Scientist: The target is the molybdopterin synthase sulfur carrier subunit from Pseudomonadota: MITVLFFAQLRETLGCEQLELEASNILTVAQLQSQLQTRGENWQKALGDERVLVAVNQSMAKPDTPVGDGDEVALFPPVTGG

The starting binder is a nanobody: EVQLVESGGGLVKPGGSLRLSCAASGFTFSDYDMFWFRQAPGKEREFVSAIPDSGRTFYADSVKGRFTISRDNAKNSLYLQMNSLRAEDTAVYYCVTQDSSGSELVDYWGQGTLVTVSS

The two are predicted to dock like this:
Amino acid sequence: MITVLFFAQLRETLGCEQLELEASNILTVAQLQSQLQTRGENWQKALGDERVLVAVNQSMAKPDTPVGDGDEVALFPPVTGG
Amino acid sequence: EVQLVESGGGLVKPGGSLRLSCAASGFTFSDYDMFWFRQAPGKEREFVSAIPDSGRTFYADSVKGRFTISRDNAKNSLYLQMNSLRAEDTAVYYCVTQDSSGSELVDYWGQGTLVTVSS
């Protein structure tokens, strides 16, 4: 299982703090992010932005970063800059 | 209203250490996720570290193991302990938070504090 955590406004927008995903269908951060977007339109809107910050095991990750069983993935909303 | 004021930057030799501070005001600090970002000359702003209200810590791969983010909610302060500094860590470091209480996310950035790592 992959544990997925949602922080800041993502937690409120999605109505979800945490969920578990089966690891067998996910190899990378990009695939995980895409799978989450299939959960609904608000998921696609919130997580489809490339500027969404993704961390794997408390280290910020890139779209091609591997994800596997036992990993913890945290998502933060995009930081738009001032 | 929201103010973020960074301090602690300076000139340091490679391998050295610095501790950055950010004084926050105008919001309930303990309820907000806090971030450090940096911008090197000629480059885009880059994520460095995050510490959500839960107290969990997150780091860019390039700094993990060398930098430690922390917060003191009683003092409305955010910190970044930087060890084993390298020339590539030279940048302006920004304290950042996001306000999601309205209909849209609003990012707040401090003025920045310059860190120069040079022999």

How does it sit?

Colleague: Structures and binding effects here are all computed rather than measured. Numbering runs sequentially along each chain, not by an antibody scheme.

In the binder's CDR2 loop, Phe58 lies against target Phe7, Ala55, Gln58, Ala74 and Phe76, a largely nonpolar patch, with backbone hydrogen bonds from binder Thr57 and Tyr59 alongside. CDR1 meets target Ala8 and Phe76. CDR3 reaches target Gln9 and, with the framework, holds the target's tail from Pro77 to Gly81.

Scientist: Taking that as our working design, is the binder variant Phe58Trp/Leu105Trp a gain, a loss or a wash?

Colleague: A predicted loss. Phe58 covers the nonpolar patch, and Leu105 in CDR3 touches target Gln9 and Pro77. Tryptophan may be too bulky at either site, but the variant cannot be placed reliably.

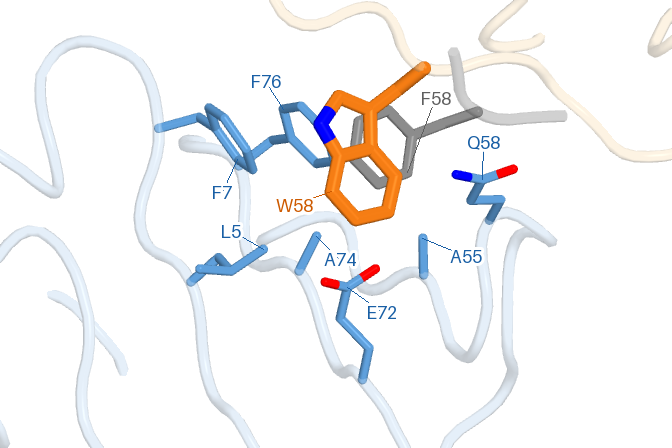
Phe58Trp, with the old side chain gray, the new one orange, and target residues including Phe7, Ala55 and Phe76 blue. Throughout, dashed lines are the polar contacts of just the one model drawn; the text follows the consensus of the predictions, so the two can differ.

Scientist: Is it true that Asp33Met/Phe58Thr/Gln98Arg binds more poorly than the working design?

Colleague: Yes, according to the prediction. Besides Phe58's ring, it replaces Asp33 in CDR1 and Gln98 in CDR3, which hydrogen-bond to the target backbone at Ala8 and Pro78 respectively. The new contacts are uncertain, and no single mutation can be blamed.

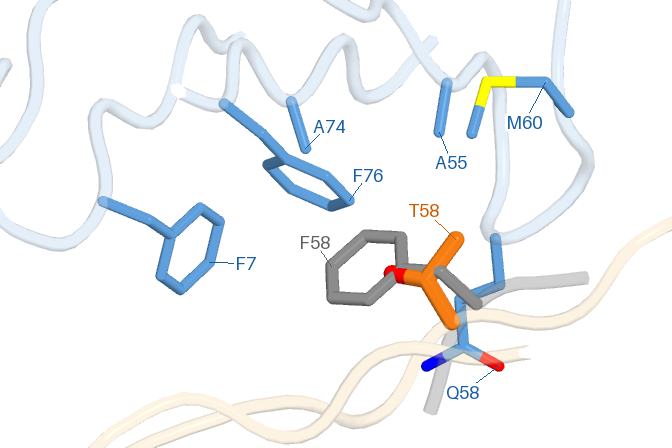
Phe58Thr beside target Phe7, Ala55, Met60 and Phe76.

Scientist: Is Asp33Gly/Gln98Leu worse at binding than the working design?

Colleague: Yes, it is predicted to be worse. No dependable pose emerges, but neither replacement has a side chain able to hydrogen-bond, so losing those links to the target backbone is a plausible cause.

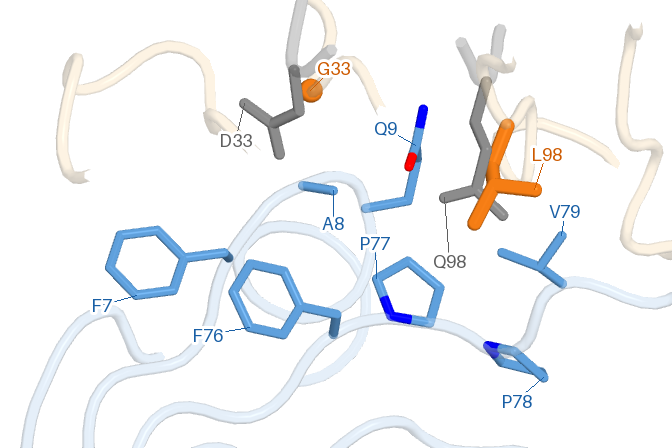
Gln98Leu and Asp33Gly with target Ala8, Gln9, Pro77 and Pro78.

Scientist: Does Phe35Asp/Phe58Pro/Leu105Gln reduce the binder's hold?

Colleague: Yes, the predicted hold is reduced. Phe35 in CDR1 and Phe58 both rest on target Phe76. Removing both rings and making position 105 polar probably sacrifices hydrophobic contact, though the resulting arrangement is unclear.

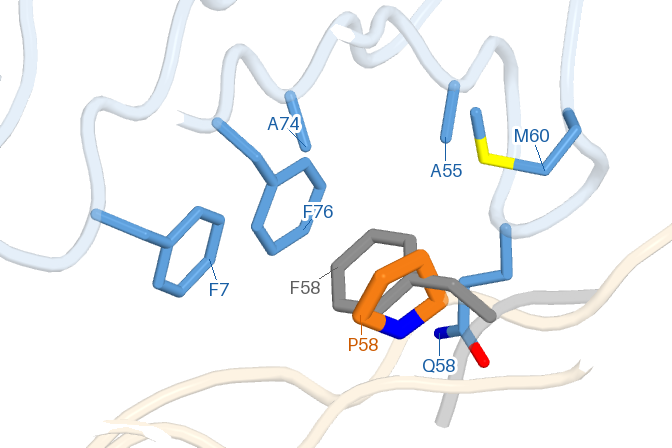
Phe58Pro beside target Phe7, Ala74 and Phe76.

Scientist: Quick check on Ala50Met/Pro52Leu: gain, loss or wash?

Colleague: A computed wash, so it is not kept. In CDR2, Met50 touches target Phe76 as alanine did, while Leu52 keeps target Phe7 but loses Phe76. Binder Phe35 also leaves Phe76, and hydrogen bonds to target Ala8 and Gln58 disappear. The added bulk seems to bring no net benefit.

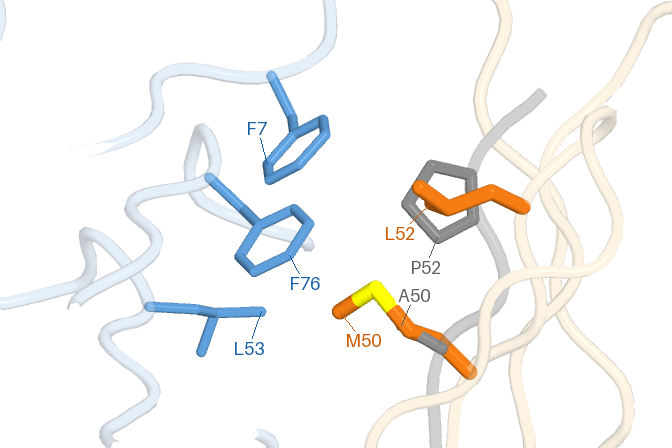
Pro52Leu and Ala50Met with target Phe7, Leu53 and Phe76.

Scientist: Would you say Phe35Trp/Asp107Val binds more poorly?

Colleague: No, predicted binding is comparable, and the working design stays. Trp35 adds target Leu53 and Val79 to its Phe76 contact. In CDR3, Val107 still touches Val79 but lacks aspartate's hydrogen bonds to target Thr80 and Gly81. Binder Ala50 and Leu105 also lose some packing, so gains and losses may cancel.

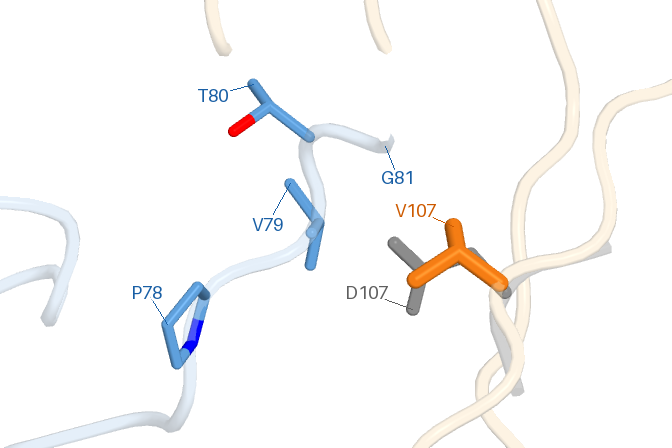
Asp107Val beside target Val79, Thr80 and Gly81.

Scientist: Is Pro52Ala/Ser100Ala worse at binding?

Colleague: No, it is modelled as equivalent and is not adopted. Ala52 retains target Phe7 but not Phe76. Ala100 in CDR3 still touches target Gln9 without serine's hydrogen bond, suggesting that bond is dispensable.

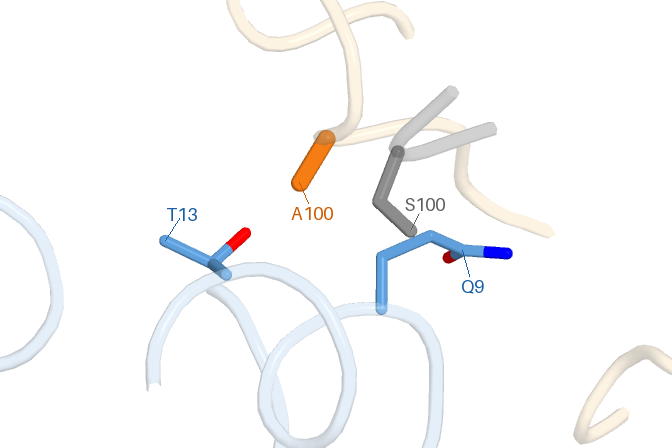
Ser100Ala near target Gln9 and Thr13, with the old binder laid onto the new pose.

Scientist: Does Asp33Gly/Asp53Tyr loosen the hold?

Colleague: Yes, the expected hold is weaker. Glycine removes the side chain bonded to target Ala8, while Asp53 in CDR2 only grazes target Arg11. The variant's placement is uncertain. Each variant replacing Asp33 has fared worse, though always alongside other mutations.

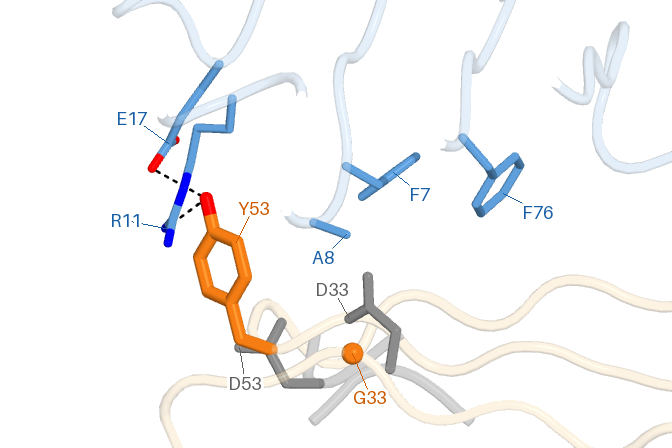
Asp53Tyr and Asp33Gly with target Ala8, Arg11 and Glu17.

Scientist: And Thr57Gln/Phe58Arg: gain, loss or wash?

Colleague: A predicted loss, without a trustworthy structure. Thr57 bonds to target Gln58 through its backbone, which glutamine could also do. Putting charged arginine on the nonpolar patch therefore seems the likelier problem.

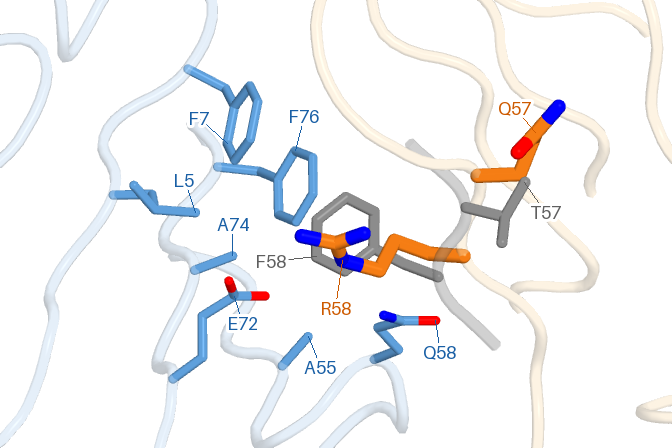
Phe58Arg and Thr57Gln with target Phe7, Gln58 and Phe76.

Scientist: Is it true that Arg56Met/Ser101Tyr/Ser103Glu binds more poorly?

Colleague: No, it is predicted to bind more strongly and becomes the working design. Position 56 in CDR2 trades a salt bridge with target Glu72 for packing against target Leu5 and Gln58. Extending nonpolar contact may be worth more than a charge pair that competes with water. CDR3 positions 101 and 103 make no lasting contact before or after, but could still contribute.

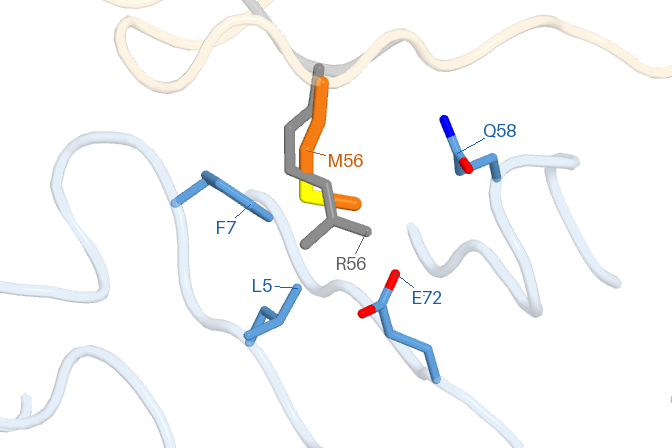
Arg56Met among target Leu5, Phe7, Gln58 and Glu72.

Scientist: Is Met56Phe/Tyr59Asn worse than this new working design?

Colleague: Yes, far worse in the prediction, with no reliable pose. A rigid ring may not fit where flexible Met56 meets target Leu5 and Gln58. Replacing Tyr59 might also unsettle its backbone pairing with target Met60.

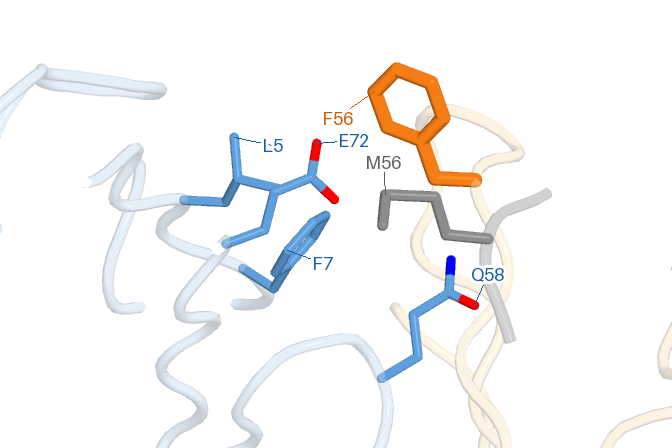
Met56Phe among target Leu5, Phe7, Gln58 and Glu72.

Scientist: Does Pro52Met/Gln98Phe reduce the hold?

Colleague: Yes, the modelled hold is reduced. Met52 preserves contact with target Phe7 and Phe76. Phe98 lies against target Ala8, Pro77 and Val79 but gives up the hydrogen bond to Pro78. The extra packing may not repay leaving that backbone group without its partner.

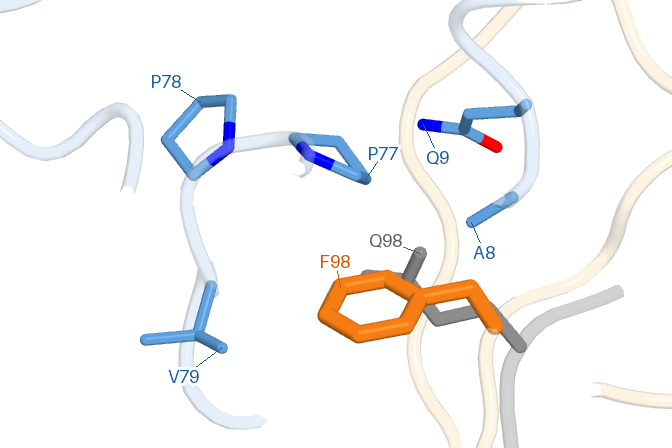
Gln98Phe with target Ala8, Pro77, Pro78 and Val79.

Scientist: Gain, loss or wash for Asp53Asn/Asp99Asn?

Colleague: A predicted wash, so nothing carries forward. In the current working design Asp53 forms a salt bridge with target Arg11, which Asn53 merely brushes. Position 99 in CDR3 loses a faint contact with target Gln9. Neither charge appears essential.

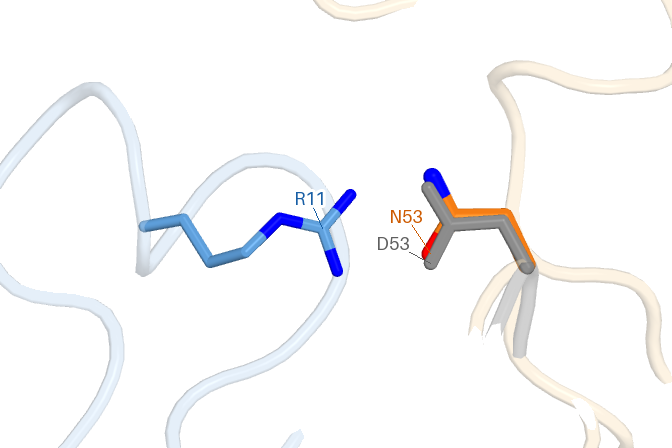
Asp53Asn beside target Arg11.

Scientist: Should I expect Asp53Glu/Asp107Glu to bind more poorly?

Colleague: No, computed binding is comparable, and the working design stands. Glu53 loses the salt bridge to target Arg11. Glu107 keeps the hydrogen bonds to target Thr80 and Gly81, so the tail seems to tolerate a longer acid.

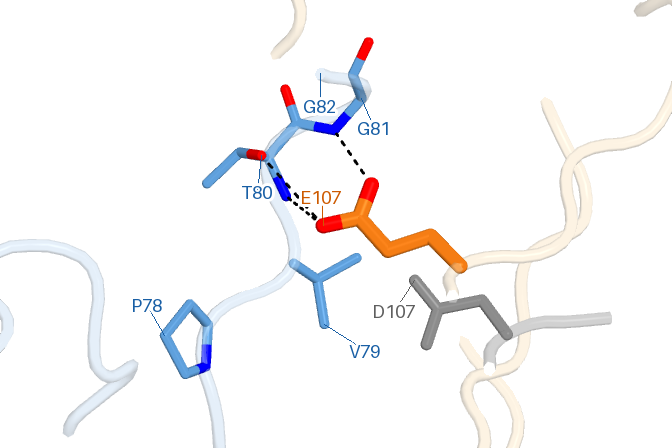
Asp107Glu along the target's tail, Pro78 to Gly82.

Scientist: Is Asp99His/Asp107Met worse at binding?

Colleague: Yes, it is predicted to be worse. His99 finds no stable partner. Met107 lies against target Val79 and Thr80 but drops aspartate's hydrogen bonds. That may be the cost, which Trp35 perhaps offset in the earlier valine variant.

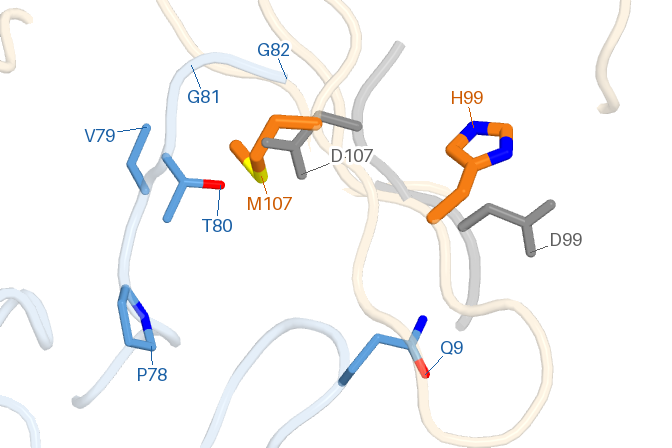
Asp107Met and Asp99His with target Gln9, Val79, Thr80 and Gly81.

Scientist: Does Phe35Trp/Ala50Ile/Asp107Gln weaken the hold?

Colleague: Yes, the predicted hold weakens. Ile50 keeps target Phe76, but Trp35 leaves it for Val79. Gln107 bonds to the target backbone at Pro78 and Thr80, losing Gly81. Binder Pro52 comes off target Phe76, and Met56 off target Leu5 and Gln58, suggesting that the combined bulk displaces CDR2.

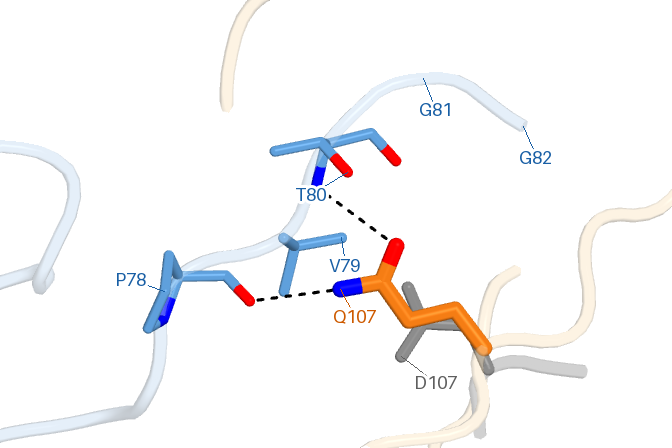
Asp107Gln beside target Pro78, Val79 and Thr80.

Scientist: Quick check on Asp99Ser/Asp107Asn: gain, loss or wash?

Colleague: A predicted gain, and it becomes the working design. Ser99 grazes target Ala8 instead of Gln9. Asn107 rests on target Val79 and Thr80, keeping only the hydrogen bond to Thr80's backbone. Binder Gln98 gains target Pro77, while framework Trp109 bonds to Thr80's backbone and reaches Gly82. Less negative charge near the target's terminal carboxylate may help the tail settle, though neither mutation is isolated.

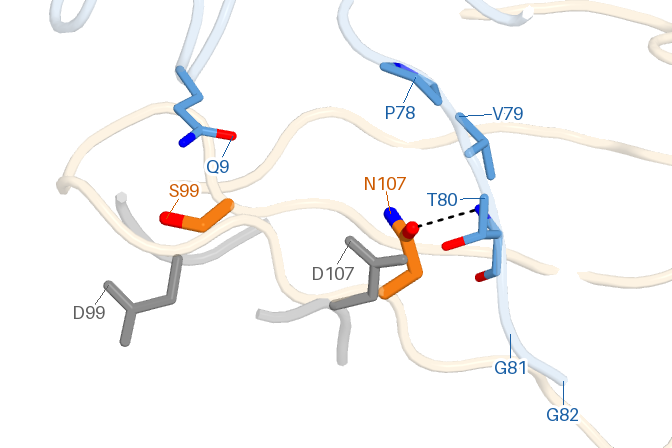
Asp107Asn and Asp99Ser with target Gln9 and Pro78 to Gly82.

Scientist: Is it true that Pro52Thr/Thr57Asn binds more poorly than that?

Colleague: Yes, predicted binding is far poorer. Thr52 keeps target Phe7 but loses Phe76. Asn57 retains the backbone bond to target Gln58, although binder Met56 loses touch with that residue. Alanine and leucine at 52 also lost Phe76 without such a penalty, so the contacts do not readily explain this drop.

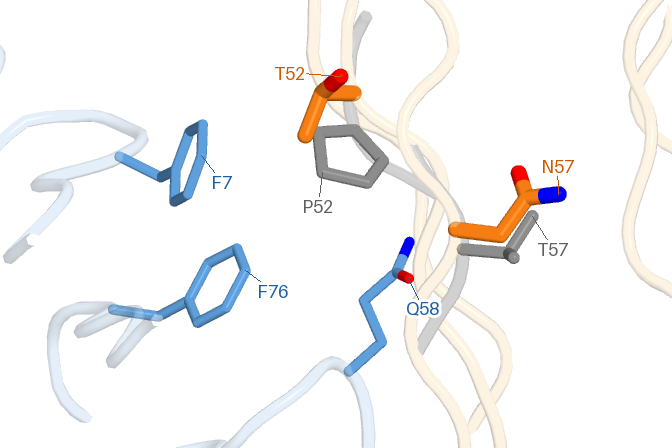
Pro52Thr and Thr57Asn with target Phe7, Gln58 and Phe76.

Scientist: Is Met34Ala/Ser99Thr worse than the working design?

Colleague: No, it is predicted to be far better and is kept. Position 34 in CDR1 has no persistent target contact either way, and Thr99, like serine, only brushes target Ala8. Binder Gln98 and Asn107 even lose packing on target Pro77 and Val79 respectively. The contacts do not explain the gain; altered loop shape is one possibility.

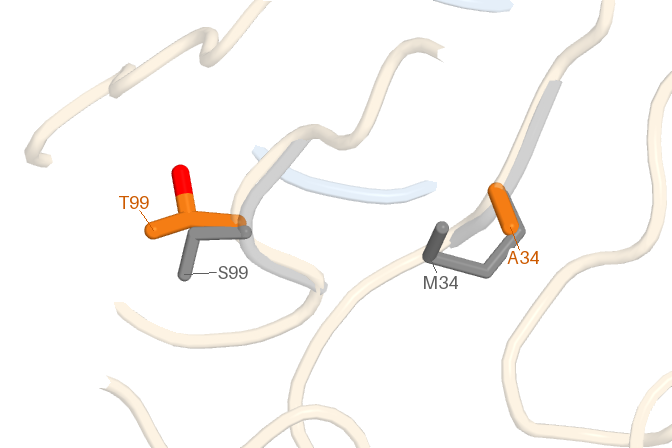
Ser99Thr and Met34Ala, with no target residue close enough to be drawn.

Scientist: Which design comes out best overall?

Colleague: That one, predicted to bind far better than the start. It carries Met34Ala/Arg56Met/Asp99Thr/Ser101Tyr/Ser103Glu/Asp107Asn: EVQLVESGGGLVKPGGSLRLSCAASGFTFSDYDAFWFRQAPGKEREFVSAIPDSGMTFYADSVKGRFTISRDNAKNSLYLQMNSLRAEDTAVYYCVTQTSYGEELVNYWGQGTLVTVSS

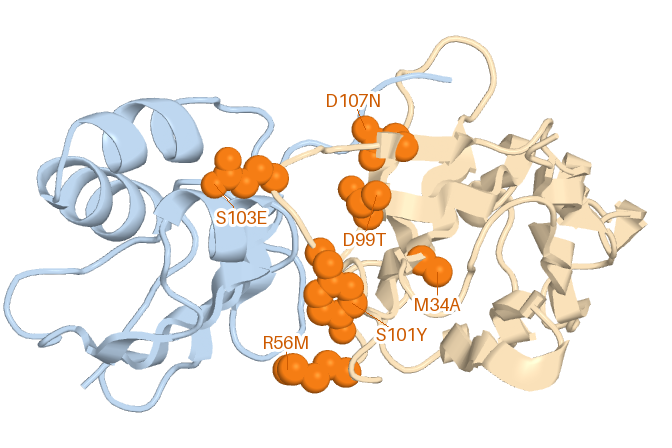
The final complex, with the target pale blue, the binder pale orange and side chains that differ from the start as orange spheres.

Scientist: So what does this target want from a binder?

Colleague: The predictions favor nonpolar cover over target Leu5, Phe7 and Phe76, supplied by aromatic Phe35 and Phe58, compact Pro52 and flexible Met56. Beside these, the backbone at binder 57 and 59 bonds to target Gln58 and Met60.

At the target's tail, they favor binder Phe37 and Trp109 against Val79, with polar partners for its backbone: Gln98 for target Pro78, neutral Asn107 for Thr80, and framework Arg45 for Gly81 and Gly82. Binder Ala34 and Thr99 are favored as a pair, for unclear reasons.

Since the mutations came in groups, the cautions are inferences. The predictions argue against replacing binder Phe58, removing the hydrogen-bonding side chains of Asp33 and Gln98, enlarging 35 and 50 together, or assuming that a bigger hydrophobic residue can stand in for a hydrogen bond.